The binder covers a mixed patch on a HAD-like domain protein from an uncultured Caudovirales phage. On one side, a target helix displays hydrophobic side chains, including a methionine, among acidic and basic neighbors. From there the surface runs across a short strand to a loop bearing an aspartate, a histidine and a phenylalanine.

Target sequence: MKLSFDFDGTLSRIDVQEYAKSLVESGHEVWIITSRYSAEAGMEKGWPWIEQQNLAVFSVAEECGILTERIIFTNGEAKINWIKSQGFAFHLDDDVDELMKISEGQDPCRPVNVDHFEWKKTCNVR

Starting minibinder, 66 residues: QSAREEVREAAREFKREAAARGGRPSRRDFRRFARILRNIAVRNPDHRPVLLMLADTVEFRGLRVQ

Co-folded model of the target and the binder:
Amino acid sequence: MKLSFDFDGTLSRIDVQEYAKSLVESGHEVWIITSRYSAEAGMEKGWPWIEQQNLAVFSVAEECGILTERIIFTNGEAKINWIKSQGFAFHLDDDVDELMKISEGQDPCRPVNVDHFEWKKTCNVR
Amino acid sequence: QSAREEVREAAREFKREAAARGGRPSRRDFRRFARILRNIAVRNPDHRPVLLMLADTVEFRGLRVQ
Repeated sequence: MKLSFDFDGTLSRIDVQEYAKSLVESGHEVWIITSRYSAEAGMEKGWPWIEQQNLAVFSVAEECGILTERIIFTNGEAKINWIKSQGFAFHLDDDVDELMKISEGQDPCRPVNVDHFEWKKTCNVR
Repeated sequence: QSAREEVREAAREFKREAAARGGRPSRRDFRRFARILRNIAVRNPDHRPVLLMLADTVEFRGLRVQ
């Protein structure tokens, strides 16, 4: 199964990291899709501090076993633009506006709000 | 008015009610917000799962208000 996770407010949480790690260990394809700017895009805008701030994303990805090539920085663009037609079964996020944009996209990907007390149950992943 | 705009308006109203109480929303404020979200969900099937989850989350937070 192919899944994506936001970083800030989502994979930045230990309980979400533990879940993502368990999915990777079970052979699922796990991605990070974050609205953060990439280091390259940040430098182009005159924001040299972005690279240092993004170290947390790469550190968490390594801990969870998420491959570096499966990390997408949208540079502030809507995540549906990277999710659409890509075979994602679920996208996990705390940002309701992003989750609703996925719903509007008419894509099979199911948005999951990680702030719900039963969020893992709604993923329905084996 | 789009479903996302209705949700933003409901969130703004909740924030106004909280501001009127010094930034501490009441249990009734949370229940009202959750009720509005559920009404939006009923009218918008494509958003229903996301909005019902949000309404549950909002209502649960309200249960912890003293």

Binder helix 1 meets the target helix, where binder R4 and R8 form salt bridges with target D97. Binder helix 3 spans the patch, from target M100 to H116 and F117. Below, residues numbered above 66 always belong to the target, and the rest to the binder.

All structures and binding outcomes here are computational estimates, and none has been measured. Each variant makes one or more swaps in the template, the best design so far, and is compared with it.

## Variant 1: R31L + F60H

With R31L + F60H in place, the binder is predicted to bind better. Position 31, in helix 2, has no lasting contact with the target as either residue. On helix 3, H60 rests against target F117 just as the phenylalanine did, while binder D56 loses its hydrogen bond to H116. These contacts don't explain the gain, and neither swap can claim it alone. Both enter the template.

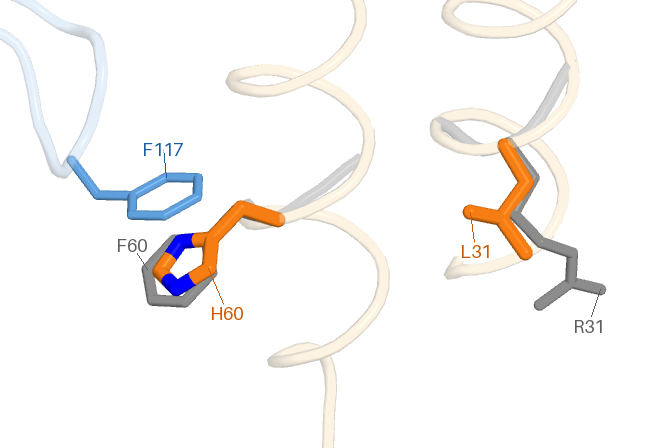
R31L + F60H and target F117, with old side chains in gray, new ones in orange and target residues in blue. Dashes in these pictures mark polar contacts in a single prediction; only those that persist from model to model count as bonds in the text.

## Variant 2: D46W + L51Q

D46W + L51Q is strongly unfavorable for predicted binding, and no reliable complex emerges. In the template, D46 only grazes target S103, while L51 sits against M100. A polar glutamine probably suits that greasy methionine poorly, though the bulky tryptophan could also be responsible. The template stays.

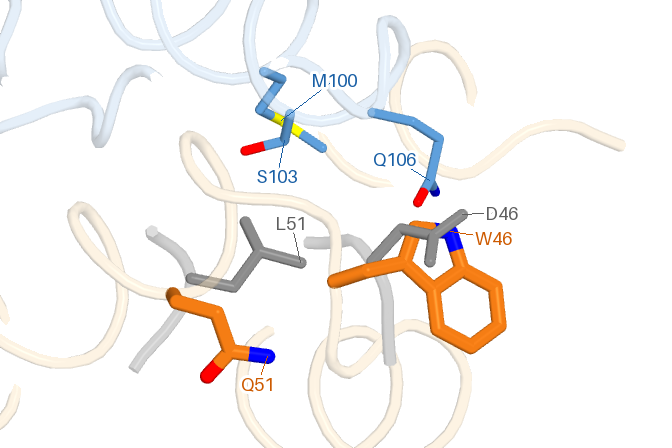
D46W + L51Q laid onto the template's pose, with target M100, S103 and Q106.

## Variant 3: R8Q + D56R

Here's what R8Q + D56R does to this binder: it sharply lowers predicted affinity, leaving its placement uncertain. Neutral glutamine cannot keep the salt bridge from R8 to target D97. Meanwhile, position 56, which brushed H116 and F117, becomes longer and reverses its charge. Either change could do the damage, and neither is kept.

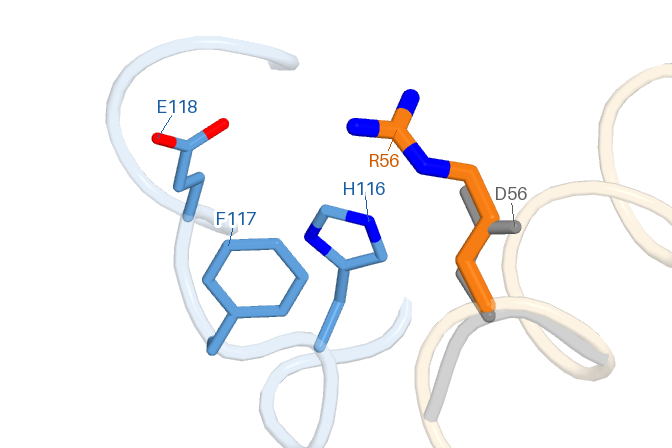
D56R with target H116, F117 and E118.

## Variant 4: R4Y + M53A + R61L

The R4Y + M53A + R61L swaps greatly reduce computed affinity, and the binder has no convincing position on the target. Tyrosine lacks the charge that paired R4 with target D97 and E104. Alanine is probably too short to replace M53 against N113, H116 and T122. R61 only skims D115 in this template, so the other swaps look like the larger losses. All are discarded.

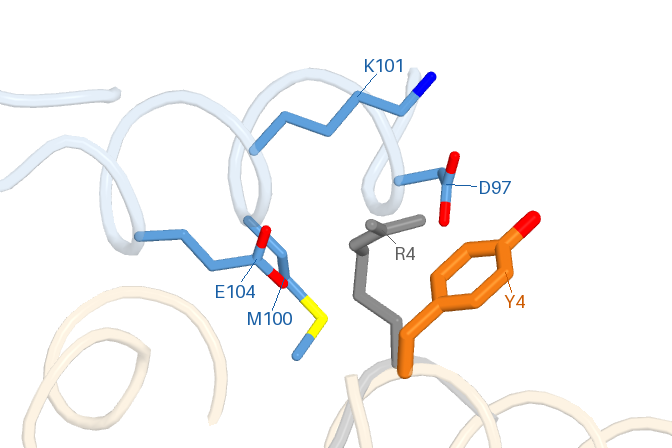
R4Y laid onto the template's pose, with target D97, M100, K101 and E104.

## Variant 5: R8H + D46N + H47Q

According to the structural model, R8H + D46N + H47Q greatly decreases binding. H8 offers target D97 a hydrogen bond in place of a salt bridge, and N46 hardly reaches S103 and Q106. Q47 stays against M100 and hydrogen-bonds to its backbone, but gives up the histidine's contact with E104. Binder D56 also regains its hydrogen bond to H116.

The new hydrogen bonds apparently cannot make up for the lost charge pairing and packing, and the template is unchanged.

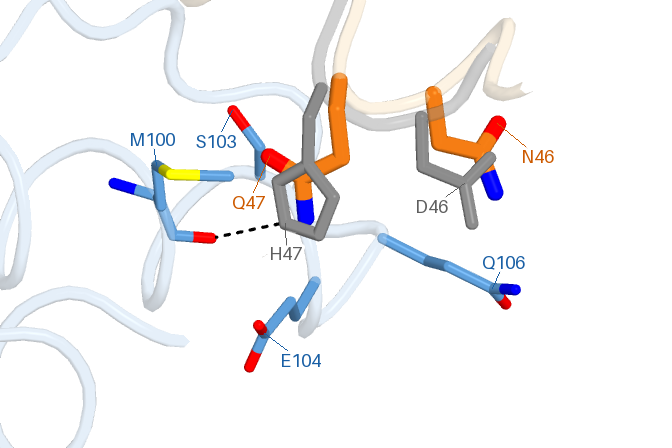
D46N + H47Q with target M100, S103, E104 and Q106.

## Variant 6: R4P + R61K

With R4P + R61K, the binder is expected to bind far worse, and no dependable bound structure results. Lysine preserves the charge near target D115. Proline, however, removes R4's salt bridges and the long side chain that lay along M100, K101 and E104, and it may disturb helix 1. That makes it the likelier culprit, but both swaps are dropped.

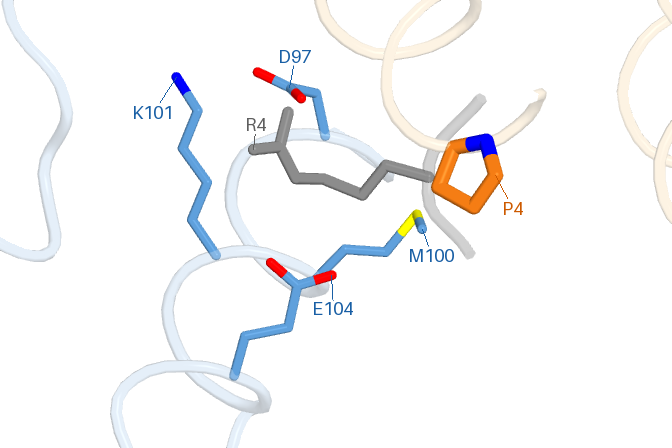
R4P with target D97, M100, K101 and E104.

## Variant 7: M53Y + H60Y + R61N

M53Y + H60Y + R61N is highly unfavorable for modelled binding and is set aside. The binder cannot be placed with confidence, so only the old contacts offer clues. A rigid tyrosine may not fit where flexible M53 nestled among target N113, H116 and T122. The larger ring beside F117 and the lost charge near D115 could also contribute.

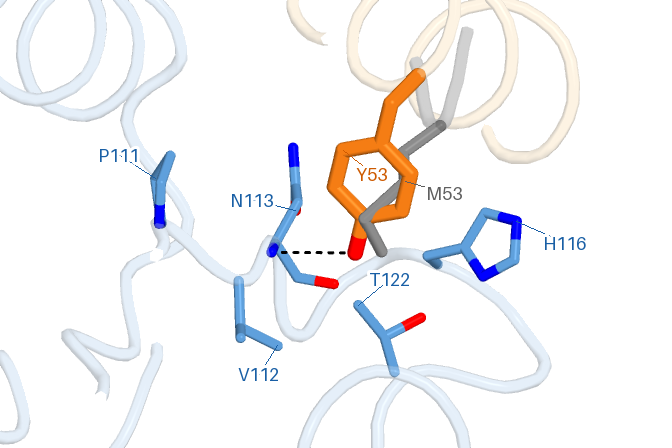
M53Y with target P111, V112, N113, H116 and T122.

## Variant 8: L54Y

L54Y raises this binder's predicted affinity. Leucine and tyrosine both lean on target V96 from the middle of helix 3, so the partner is unchanged. The broader aromatic ring may cover the valine better, although the contacts alone don't establish why it helps. As a lone swap, L54Y earns the credit and joins the template.

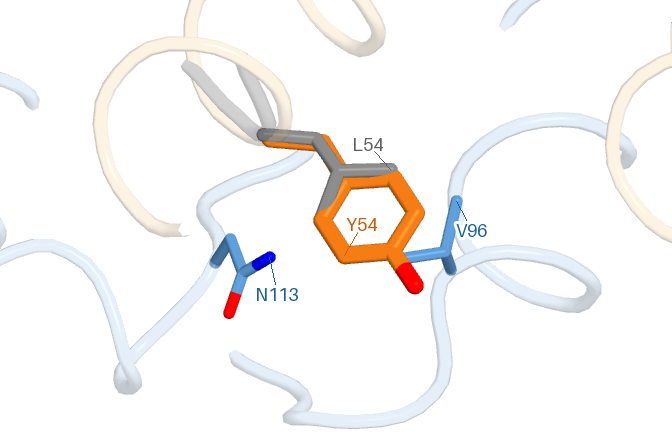
L54Y with target V96 and N113.

## Variant 9: D56H

The D56H swap is roughly neutral for computed affinity. Where aspartate only brushed target H116 and F117, histidine settles against both and hydrogen-bonds to H116. The closer contact brings no clear benefit, perhaps because polar groups must give up water to make it. The template keeps D56.

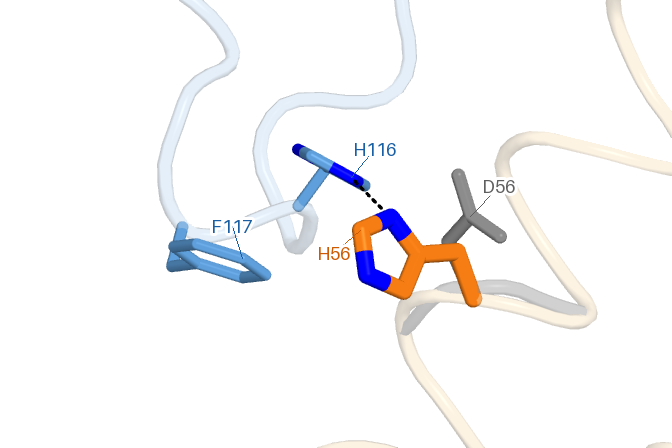
D56H with target H116 and F117.

## Variant 10: R4I + D46V + V50L

In the model, R4I + D46V + V50L decreases binding. I4 still touches target M100 and K101 but loses the salt bridges to D97 and E104. V46 gains packing against S103 and Q106, while L50 keeps L99 and trades P111 for M100. Elsewhere, binder R8 now lies near the like-charged K101, and M53 loses contact with W119.

Poorer electrostatics around helix 1 are a plausible cause. None of the swaps is carried forward.

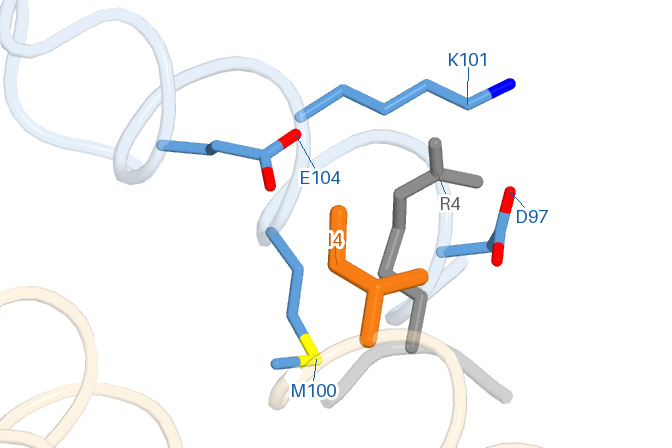
R4I with target D97, M100, K101 and E104.

## Variant 11: H47V + V50L + H60M

Carrying H47V + V50L + H60M, the binder is predicted to bind much worse, with no trustworthy bound arrangement. In the template, H47 meets target M100 and E104, V50 meets L99 and P111, and H60 meets F117. Variant 10 still docked with L50, which points tentatively to the loss of the histidine rings. The template stands.

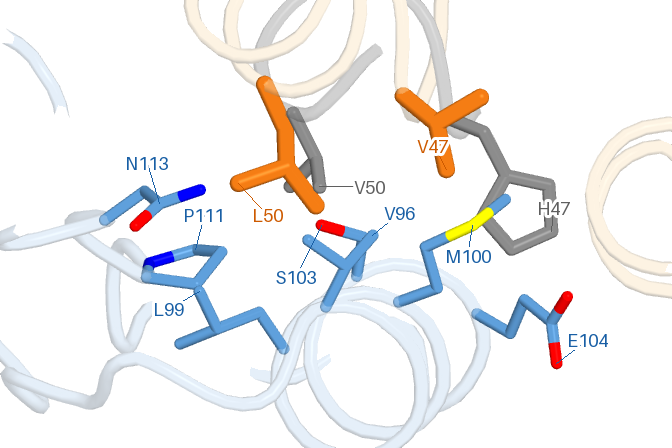
H47V + V50L with target V96, L99, M100, S103, E104, P111 and N113.

## Variant 12: H60I

H60I is unfavorable for predicted binding. Isoleucine still touches target F117, but neighboring contacts rearrange: binder D56 packs against and hydrogen-bonds to H116, while T57 loses H116 and M53 loses W119. A flat ring may seat this end of helix 3 better than a branched side chain does. H60 stays.

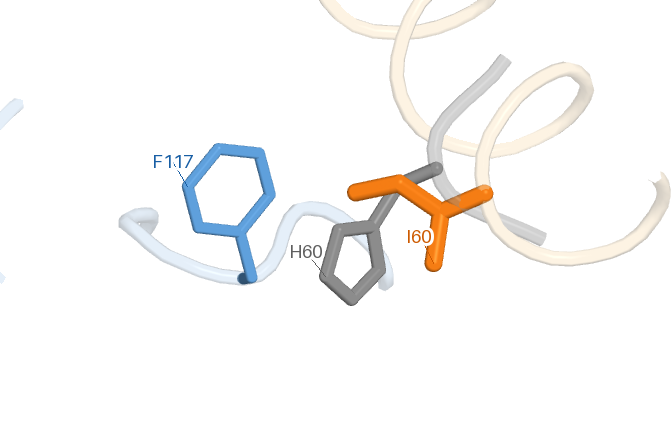
H60I with target F117.

## Variant 13: R8K + D46L + E56 from D56E

Here's what R8K + D46L + D56E does: it raises computed affinity. K8 preserves the salt bridge to target D97. L46 lies against S103, E104 and Q106, where aspartate scarcely made contact, and removes a negative charge near E104. The longer E56 reaches H116 with a hydrogen bond. The gain can't be assigned to any one swap, and all of them enter the template.

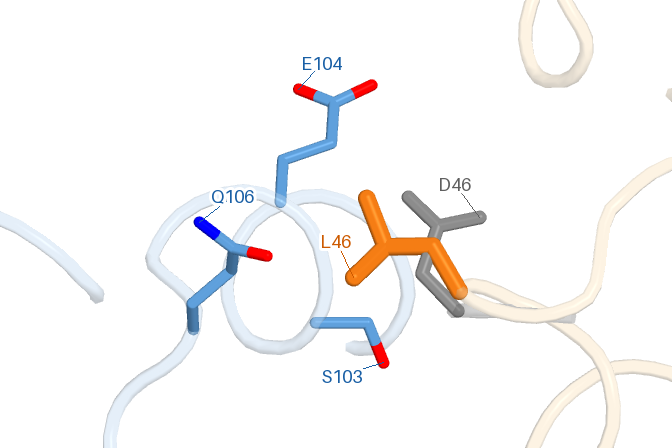
D46L with target S103, E104 and Q106.

## Variant 14: M53L + R61N

The M53L + R61N swaps severely reduce predicted affinity, and the binder shifts on the target. Position 53 leaves target N113, H116, W119 and T122 for M100. N61 gives up the template's salt bridge to D115, instead touching H116 and hydrogen-bonding to the F117 backbone.

In the new position, binder A11 meets V96 and K15 pairs with D94, but R4 and K8 both lose their salt bridges to D97, and L46 leaves S103. This suggests that M53, R61 or both hold the whole interface in register. The template retains them.

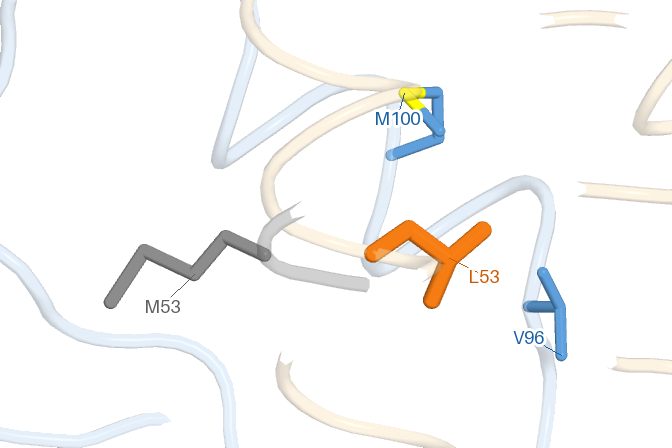
M53L with target V96 and M100, the old binder laid onto the new pose.

## Variant 15: L51H

According to the model, L51H drastically decreases binding, leaving no credible complex. Leucine gave target M100 a nonpolar partner, and histidine brings a polar ring of a different shape. Together with the glutamine in variant 2, this lone swap suggests that position 51 needs to stay hydrophobic. L51 is kept.

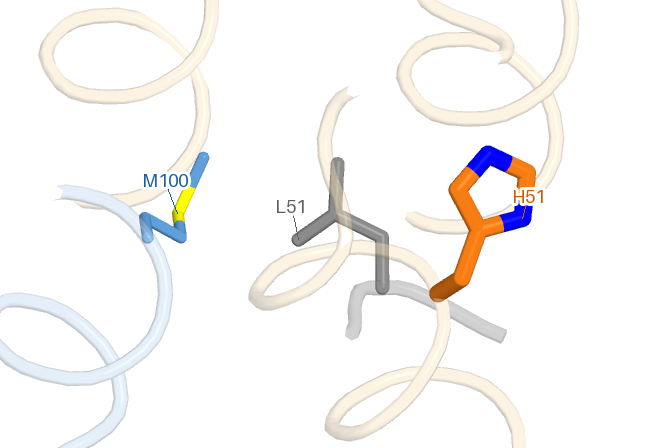
L51H laid onto the template's pose, with target M100.

## Variant 16: L46F + E56R + R61F

With L46F + E56R + R61F in place, the binder is expected to bind far worse, and its position is unresolved. F61 cannot form a salt bridge with target D115, R56 reverses the charge of H116's hydrogen-bond partner, and F46 may be too bulky where leucine met S103, E104 and Q106. Their effects can't be separated, and none is adopted.

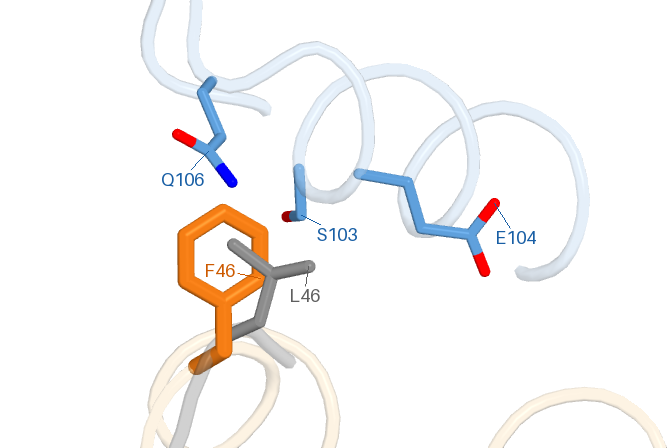
L46F with target S103, E104 and Q106.

## What this target wants

The best design is variant 13, which carries R8K + R31L + D46L + L54Y + D56E + F60H. It is predicted to bind far better than the start, with a confidently modelled interface.

Final sequence: QSAREEVKEAAREFKREAAARGGRPSRRDFLRFARILRNIAVRNPLHRPVLLMYAETVEHRGLRVQ

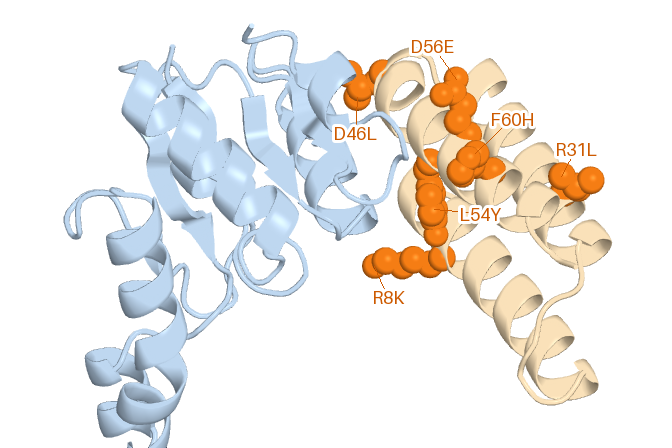
The final complex, with the target in pale blue, the binder in pale orange and side chains that differ from the start as orange spheres.

The predictions favor a hydrophobic center: binder V7 and L51 against target M100, V50 against L99 and P111, tyrosine at 54 over V96, and a flexible methionine at 53 among N113, H116, W119 and T122. The evidence is cleanest for L51 and Y54, where lone swaps isolate the effect.

Around that center, they favor positive side chains facing the target's acids: R4 for D97 and E104, lysine or arginine at 8 for D97, and R61 for D115. Leucine at 46 and histidine at 47 cover the region around target E104, while histidine at 60 suits F117 better than isoleucine does. Position 56 accepts aspartate, glutamate or histidine beside H116.

The predictions argue against polar residues at 51. Less directly, because those swaps came in groups, they also argue against removing the positive charges, replacing M53 or H47, putting arginine at 56, or placing a large aromatic at 46. Above all, they favor preserving the nonpolar center and its flanking salt bridges over adding hydrogen bonds.